Client: The target is a DUF2147 domain-containing protein from Sphingomonadales: MTLARITIALTLLFTASTSTATAAGNKSQGVWKNPSGSVHVRAEPCGKFMCGVVVWANDKAIADAKKGSNKPLVGSSLFRDFKVVKDGVWRGRVFVPDIGKTFSGTITVLDENRLEGKGCLLGGIGCRSQIWTRISA

The starting minibinder is: ETEEEREQREFVRAFEQSIANGNPKAEALYQALYRAVKQADEPRREKFAPLLEYLRRLLEEAAQ

Computed backbone of the complex, before any changes:
Amino acid sequence: MTLARITIALTLLFTASTSTATAAGNKSQGVWKNPSGSVHVRAEPCGKFMCGVVVWANDKAIADAKKGSNKPLVGSSLFRDFKVVKDGVWRGRVFVPDIGKTFSGTITVLDENRLEGKGCLLGGIGCRSQIWTRISA
Amino acid sequence: ETEEEREQREFVRAFEQSIANGNPKAEALYQALYRAVKQADEPRREKFAPLLEYLRRLLEEAAQ
């Protein structure tokens, strides 16, 4: 009777594999705040891409967003369809609510707690970068 | 149509909508684009000059 239970215990070695996969997939995921702390974005998978949804914003950010869009800022998708282009670097589109327009964007994870978001106005010119800070995983 | 041409068309559409909505960020966006084009190489300055002129006219017309 004791030998059958030892065999079952050996099948639980499965758990080690899941930990490794979770750590590898988590670089860009989590909740991030912009430099002023006015907007918090949750970065999460969306199909085969990475997307970012506003989970909180202050009153000024909400009011500013209404100038460019009829859609609520909280719940809106700011990072759209980001695709890995090399380790720690994603390219996709950034929605700017104040104007109601998407722009080309690049996300670079600098370390566990810092994310560089880069957006360009048009045709690779007029680029600006911001360092977003992690709030949670 | 190239991805750049689509980007430009969408940029213009968003800019026109911002002006129609009275959004003060339209002027700031124009100034940011003007500055970026001024600092670019000559092929890019020539490429975007007609766009800048068009956007400037939209701002002037909205101010009347």
């Amino acid at each position: 009777m004791t030998l059958a239970r030892i065999t079952i215990a050996l099948t639980l070695l499965f758990t080690a594999s899941t930990s490794t996969a979770t750590a590898a997939g988590n670089k860009s995921q989590g909740v991030w705040k912009n430099p002023s702390g006015s907007v918090h974005v949750r970065a999460e998978p969306c199909g085969k891409f990475m997307c970012g949804v506003v989970v909180w914003a202050n009153d000024k950010a909400i009011a500013d967003a209404k100038k460019g869009s009829n859609k609520p800022l909280v719940g809106s998708s700011l990072f759209r369809d980001f695709k890995v282009v090399k380790d720690g670097v994603w390219r996709g589109r950034v929605f700017v609510p104040d104007i109601g327009k998407t722009f080309s964007g690049t996300i670079t994870v600098l370390d566990e707690n810092r994310l560089e978001g880069k957006g360009c106005l048009l045709g690779g010119i007029g680029c600006r970068s911001q360092i977003w800070t992690r709030i949670s995983a | 149509e190239t991805e750049e041409e689509r980007e430009q068309r969408e940029f213009v559409r968003a800019f026109e909508q911002s002006i129609a909505n009275g959004n003060p960020k339209a002027e700031a966006l124009y100034q940011a684009l003007y500055r970026a084009v001024k600092q670019a190489d000559e092929p890019r300055r020539e490429k975007f000059a007609p766009l800048l002129e068009y956007l400037r006219r939209l701002l002037e017309e909205a101010a009347q």

Consultant: All structures and effects here are computed rather than measured, with each effect judged from a predicted interface.

Client: Is the variant with Asn21 to Trp and Ala36 to Met an upgrade or a downgrade?

Consultant: A predicted downgrade. Originally, Asn21 grazes target Lys67, and Ala36 grazes target Ile125 and Gly126. The variant cannot be placed reliably, perhaps because a larger side chain does not fit.

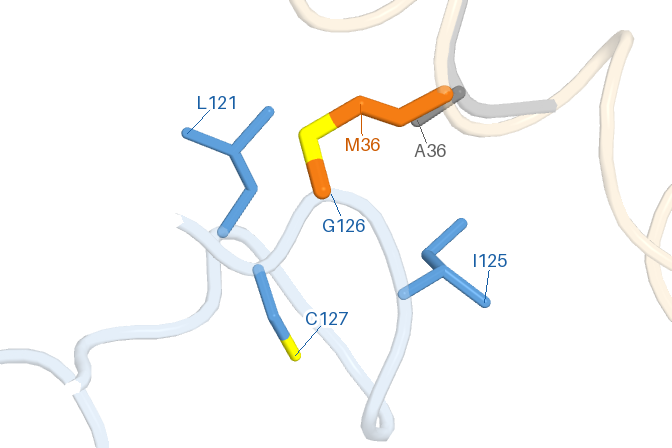
Ala36 to Met overlaid on the earlier pose near target Ile125 and Gly126, with the old side chain gray, the new orange and target residues blue. Dashes in these pictures mark polar contacts in a single prediction; the text follows the consensus of the predictions, so the two can differ.

Client: What should I expect from Glu7 to Arg, Ala32 to Leu and Arg35 to Glu?

Consultant: Diminished predicted binding. Glu7 hydrogen-bonds to target Ser104 and the Gly123 backbone, Ala32 brushes target Leu121, and Arg35 has no steady partner. No dependable pose emerges, leaving the cause unclear.

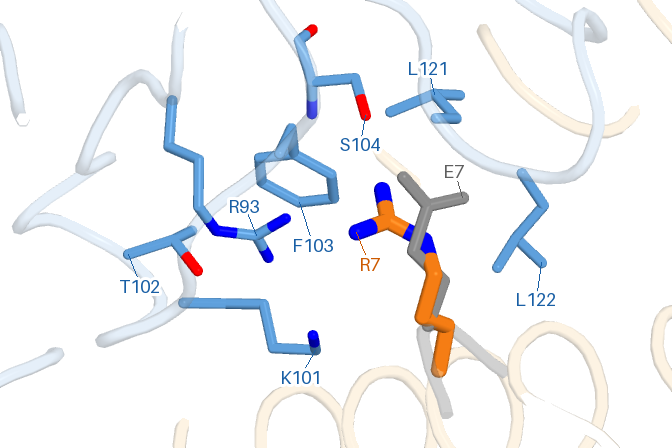
Glu7 to Arg near target Arg93 and Ser104.

Client: Gain, loss or no change from Asn23 to Ser and Ala36 to Leu?

Consultant: A predicted loss. Asn23 hydrogen-bonds to the target backbone at Lys67 and Asp98. The variant's placement is uncertain; shortening that side chain or enlarging Ala36 could be responsible.

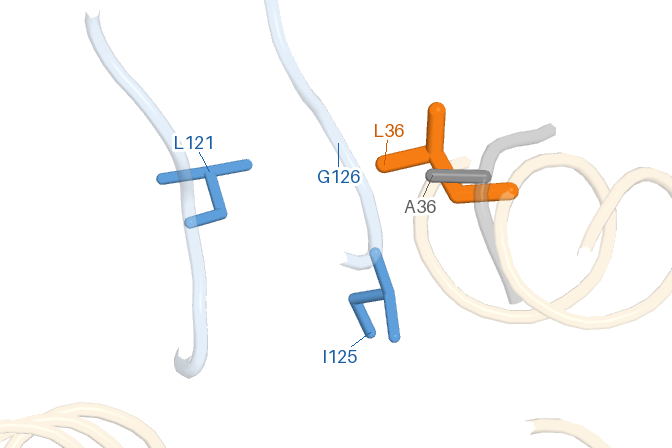
Ala36 to Leu near target Ile125 and Gly126.

Client: With Gln8 to Met and Ser18 to Val, would binding get stronger?

Consultant: Yes, in the prediction, and this becomes the reference. Position 8 still rests against target Leu122, and position 18 still grazes target Ile99. Nonpolar side chains plausibly suit these greasy neighbours better.

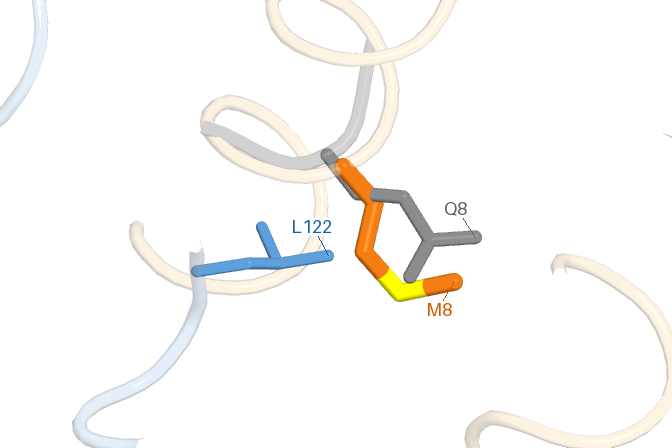
Gln8 to Met beside target Leu122, with the old binder overlaid on the new pose.

Client: Are Phe11 to Asp and Leu51 to Trp an upgrade or a downgrade?

Consultant: A predicted upgrade, and both carry forward. Phe11 lies against target Phe103, Leu121 and Leu122. Asp11 keeps the leucine contacts, adding a salt bridge to target Arg93 and hydrogen bonds to Ser104 and the Gly123 backbone. Trp51 packs against target Leu122, which Leu51 only skims. Either edit could contribute.

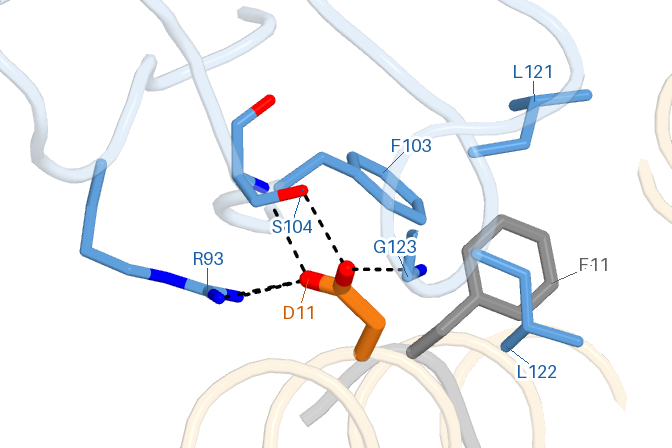
Phe11 to Asp near target Arg93, Ser104 and Gly123, with the old binder overlaid on the new pose.

Client: What is the expected effect of Glu3 to Lys, Asp11 to Ser and Ala14 to Ile?

Consultant: Binding is expected to diminish sharply. In the reference, Glu3 pairs with target Lys83, Asp11 with target Arg93, and Ala14 meets target Phe103. Removing both acids may explain why no reliable complex appears.

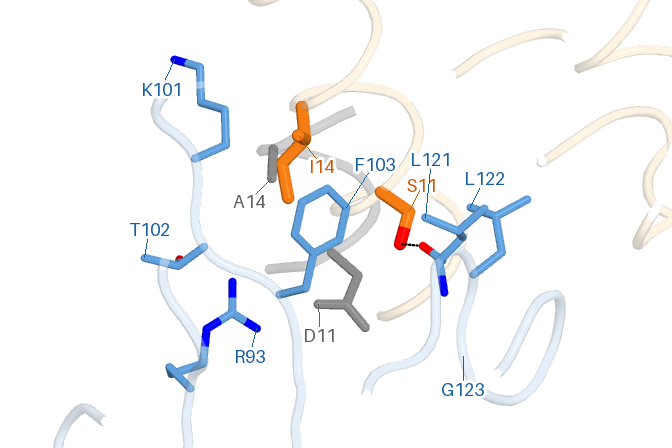
Asp11 to Ser and Ala14 to Ile near target Arg93 and Phe103.

Client: Gain, loss or no change from Asn23 to Phe, Ala36 to Val and Phe48 to Gln?

Consultant: A large predicted loss, with no trustworthy pose. Asn23 and Ala36 hardly touch the target, but Phe48 covers its Leu122 and Ile125. Polar glutamine probably suits that patch poorly, though its effect is not isolated.

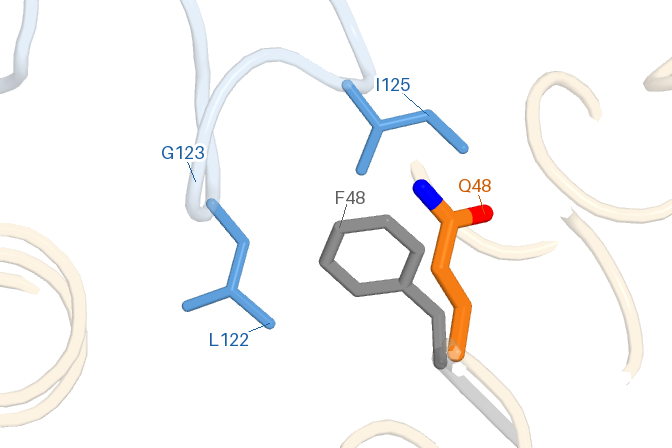
Phe48 to Gln overlaid on the earlier pose near target Leu122 and Ile125.

Client: Would Asp11 to Ser and Asn21 to Asp strengthen binding?

Consultant: No, it is predicted to weaken. Asp21 turns a glancing contact with target Lys101 into a salt bridge, but Ser11 retains only packing against target Leu122. Asp11's polar network apparently outweighs the new charge pair.

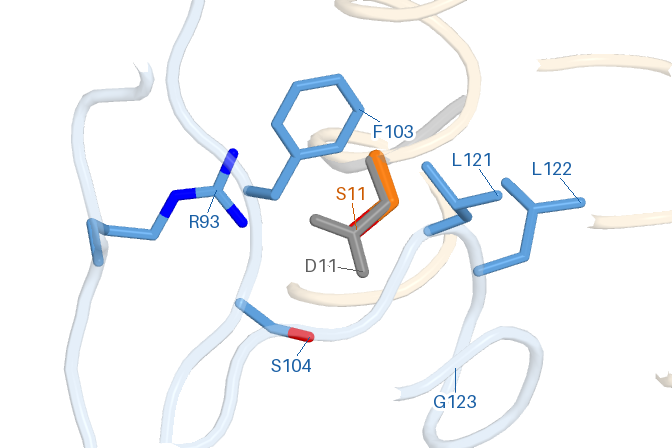
Asp11 to Ser near target Arg93, Ser104 and Leu122.

Client: Upgrade or downgrade with Glu10 to His and Ala14 to Ile?

Consultant: A predicted downgrade. His10 replaces Glu10's salt bridge to target Arg93 with a hydrogen bond and packing. Ile14 reaches target Lys101 as well as Phe103, while Asp11 loses its bond to the target's Ser104 backbone. Extra packing seems not to repay the polar losses.

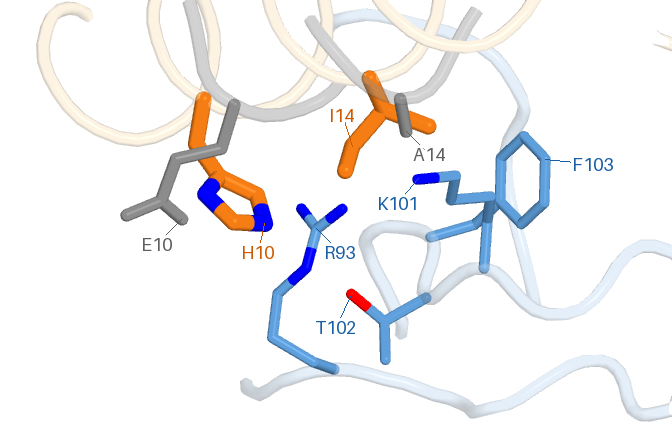
Ala14 to Ile and Glu10 to His near target Arg93, Lys101 and Phe103.

Client: What should Val18 to Leu, Leu29 to Phe and Ala32 to Leu do?

Consultant: They are expected to diminish binding greatly. Position 18 shifts from target Lys101 to Ile99, Phe29 adds target Phe103, and Leu32 reaches target Leu121, Gly126 and Arg128. Binder Arg44 leaves target Ile125, but the contacts do not explain so large a drop.

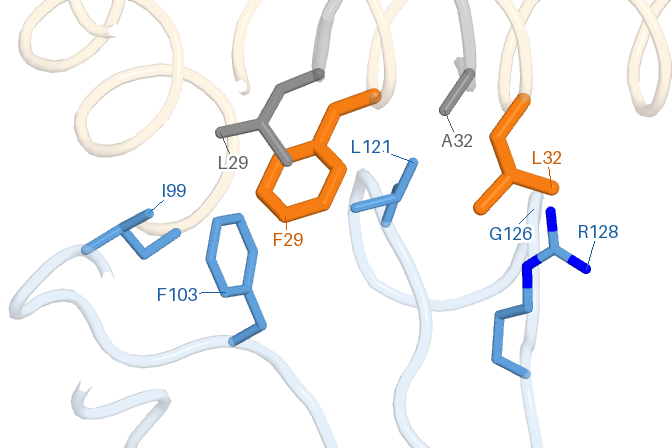
Leu29 to Phe and Ala32 to Leu near target Ile99, Phe103 and Leu121.

Client: Gain, loss or no change from Glu7 to Arg and Arg35 to Glu?

Consultant: Essentially no predicted change, so the reference stays. Arg7 trades a salt bridge with target Arg91 for like-charge proximity, perhaps offset by packing against it and bonding to the target's Gly92 backbone. Position 35 has no steady partner either way.

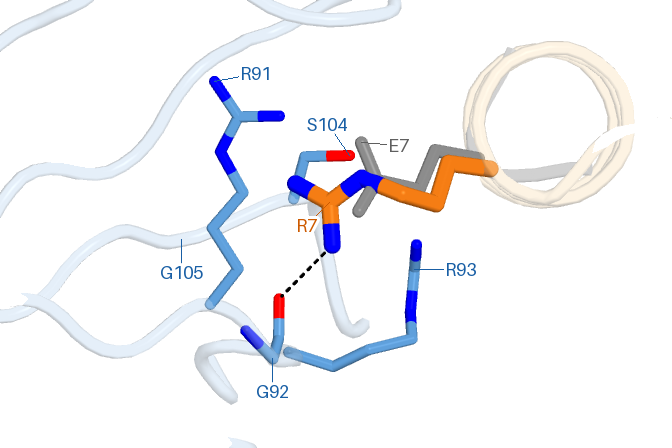
Glu7 to Arg near target Arg91 and Gly92.

Client: If the binder carried Ala32 to Leu and Gln39 to His, would binding get stronger?

Consultant: Yes, as modelled, making this the reference. Ala32 only brushes target Leu121, whereas Leu32 packs against it and Arg128. Position 39 makes no steady contact, so leucine is the likelier contributor, although it also appears in two losing combinations.

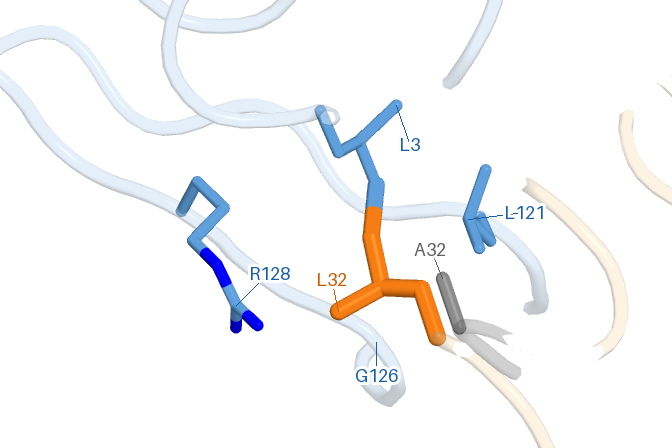
Ala32 to Leu near target Leu121 and Arg128.

Client: Are Ala36 to Val and Asp41 to Pro an upgrade or a downgrade?

Consultant: A large predicted downgrade, without a dependable pose. Branched valine may crowd target Ile125 and Gly126, which alanine just touches. Asp41 has no steady target contact, but proline could distort its loop.

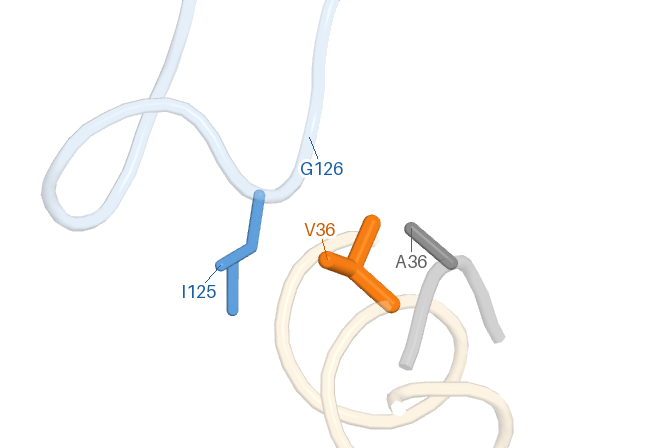
Ala36 to Val beside target Ile125 and Gly126.

Client: What is the expected effect of Glu4 to Thr, Val18 to Leu and Tyr54 to Glu?

Consultant: Much weaker predicted binding. Leu18 meets target Ile99 and Lys101 as Val18 does, and positions 4 and 54 stay disengaged. The contacts offer no explanation, though both variants carrying Leu18 fare badly.

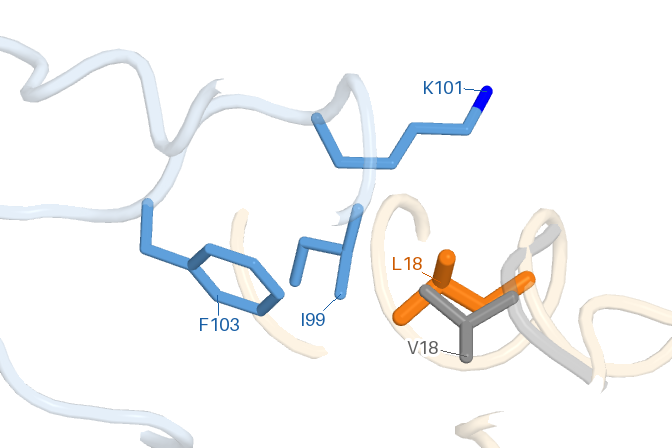
Val18 to Leu near target Ile99 and Lys101.

Client: Gain, loss or no change from Glu7 to Arg and Ala36 to Val?

Consultant: A large predicted loss, with placement uncertain. Glu7's salt bridge to target Arg91 looks dispensable, given the earlier neutral variant, so suspicion falls on valine crowding target Ile125 and Gly126.

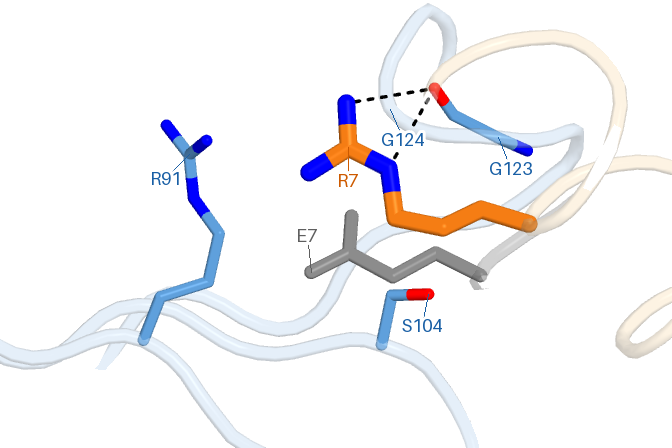
Glu7 to Arg near target Arg91 and Ser104.

Client: Would Asp11 to Pro and Ala28 to Arg make binding stronger?

Consultant: No, it is predicted to be far weaker, and no reliable pose emerges. Ala28 merely grazes target Met1. Proline cannot reproduce Asp11's bonds to target Arg93, Ser104 and Gly123, and may disrupt the binder's first helix.

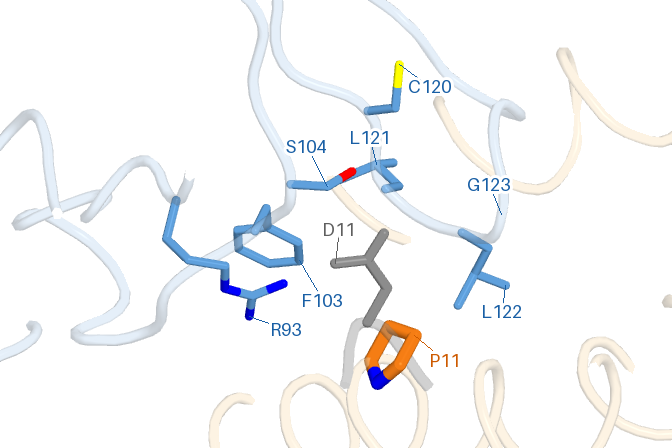
Asp11 to Pro near target Arg93, Ser104 and Gly123.

Client: Upgrade or downgrade with Glu7 to Arg, Ala28 to Asp and Arg44 to Leu?

Consultant: A predicted upgrade, and all three are kept. Arg7 exchanges the salt bridge to target Arg91 for packing, despite their like charges. Asp28 has no steady partner, and Leu44 gives up contacts with target Gly124 and Ile125. The benefit may be indirect, as binder Leu33 and Trp51 gain packing against target Ile125 and Leu122, respectively.

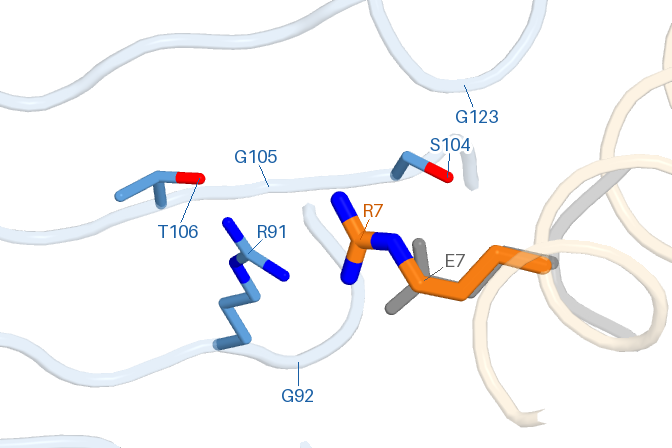
Glu7 to Arg near target Arg91 and Gly92.

Client: Which design is best overall?

Consultant: This latest reference, predicted to bind far better than the start. It carries Arg7, Met8, Asp11, Val18, Asp28, Leu32, His39, Leu44 and Trp51: ETEEERRMREDVRAFEQVIANGNPKAEDLYQLLYRAVKHADEPLREKFAPWLEYLRRLLEEAAQ

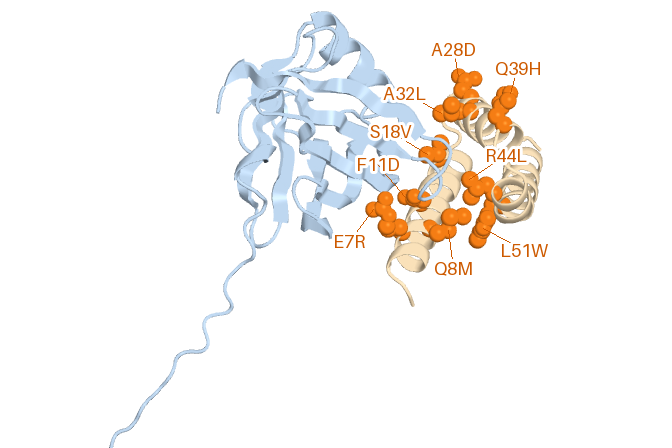
The final complex, with the target pale blue, the binder pale orange and changed side chains as orange spheres.

Client: What does this target want from a binder?

Consultant: The predictions favor an acidic anchor beside a hydrophobic surface. Binder Glu10 and Asp11 pair with target Arg93, and Asp11 also bonds to target Ser104 and Gly123. Nonpolar binder residues Met8, Phe15, Leu29, Leu32, Leu33, Val37, Phe48 and Trp51 surround the target loop bearing Leu121, Leu122 and Ile125.

They also favor modest side chains at binder positions 14, 18 and especially 36, where every variant enlarging alanine loses a reliable pose. Avoid bulk there, removal of the anchoring acids, and probably a polar residue at 48. Because the edits come in groups, these single-position preferences remain inferences.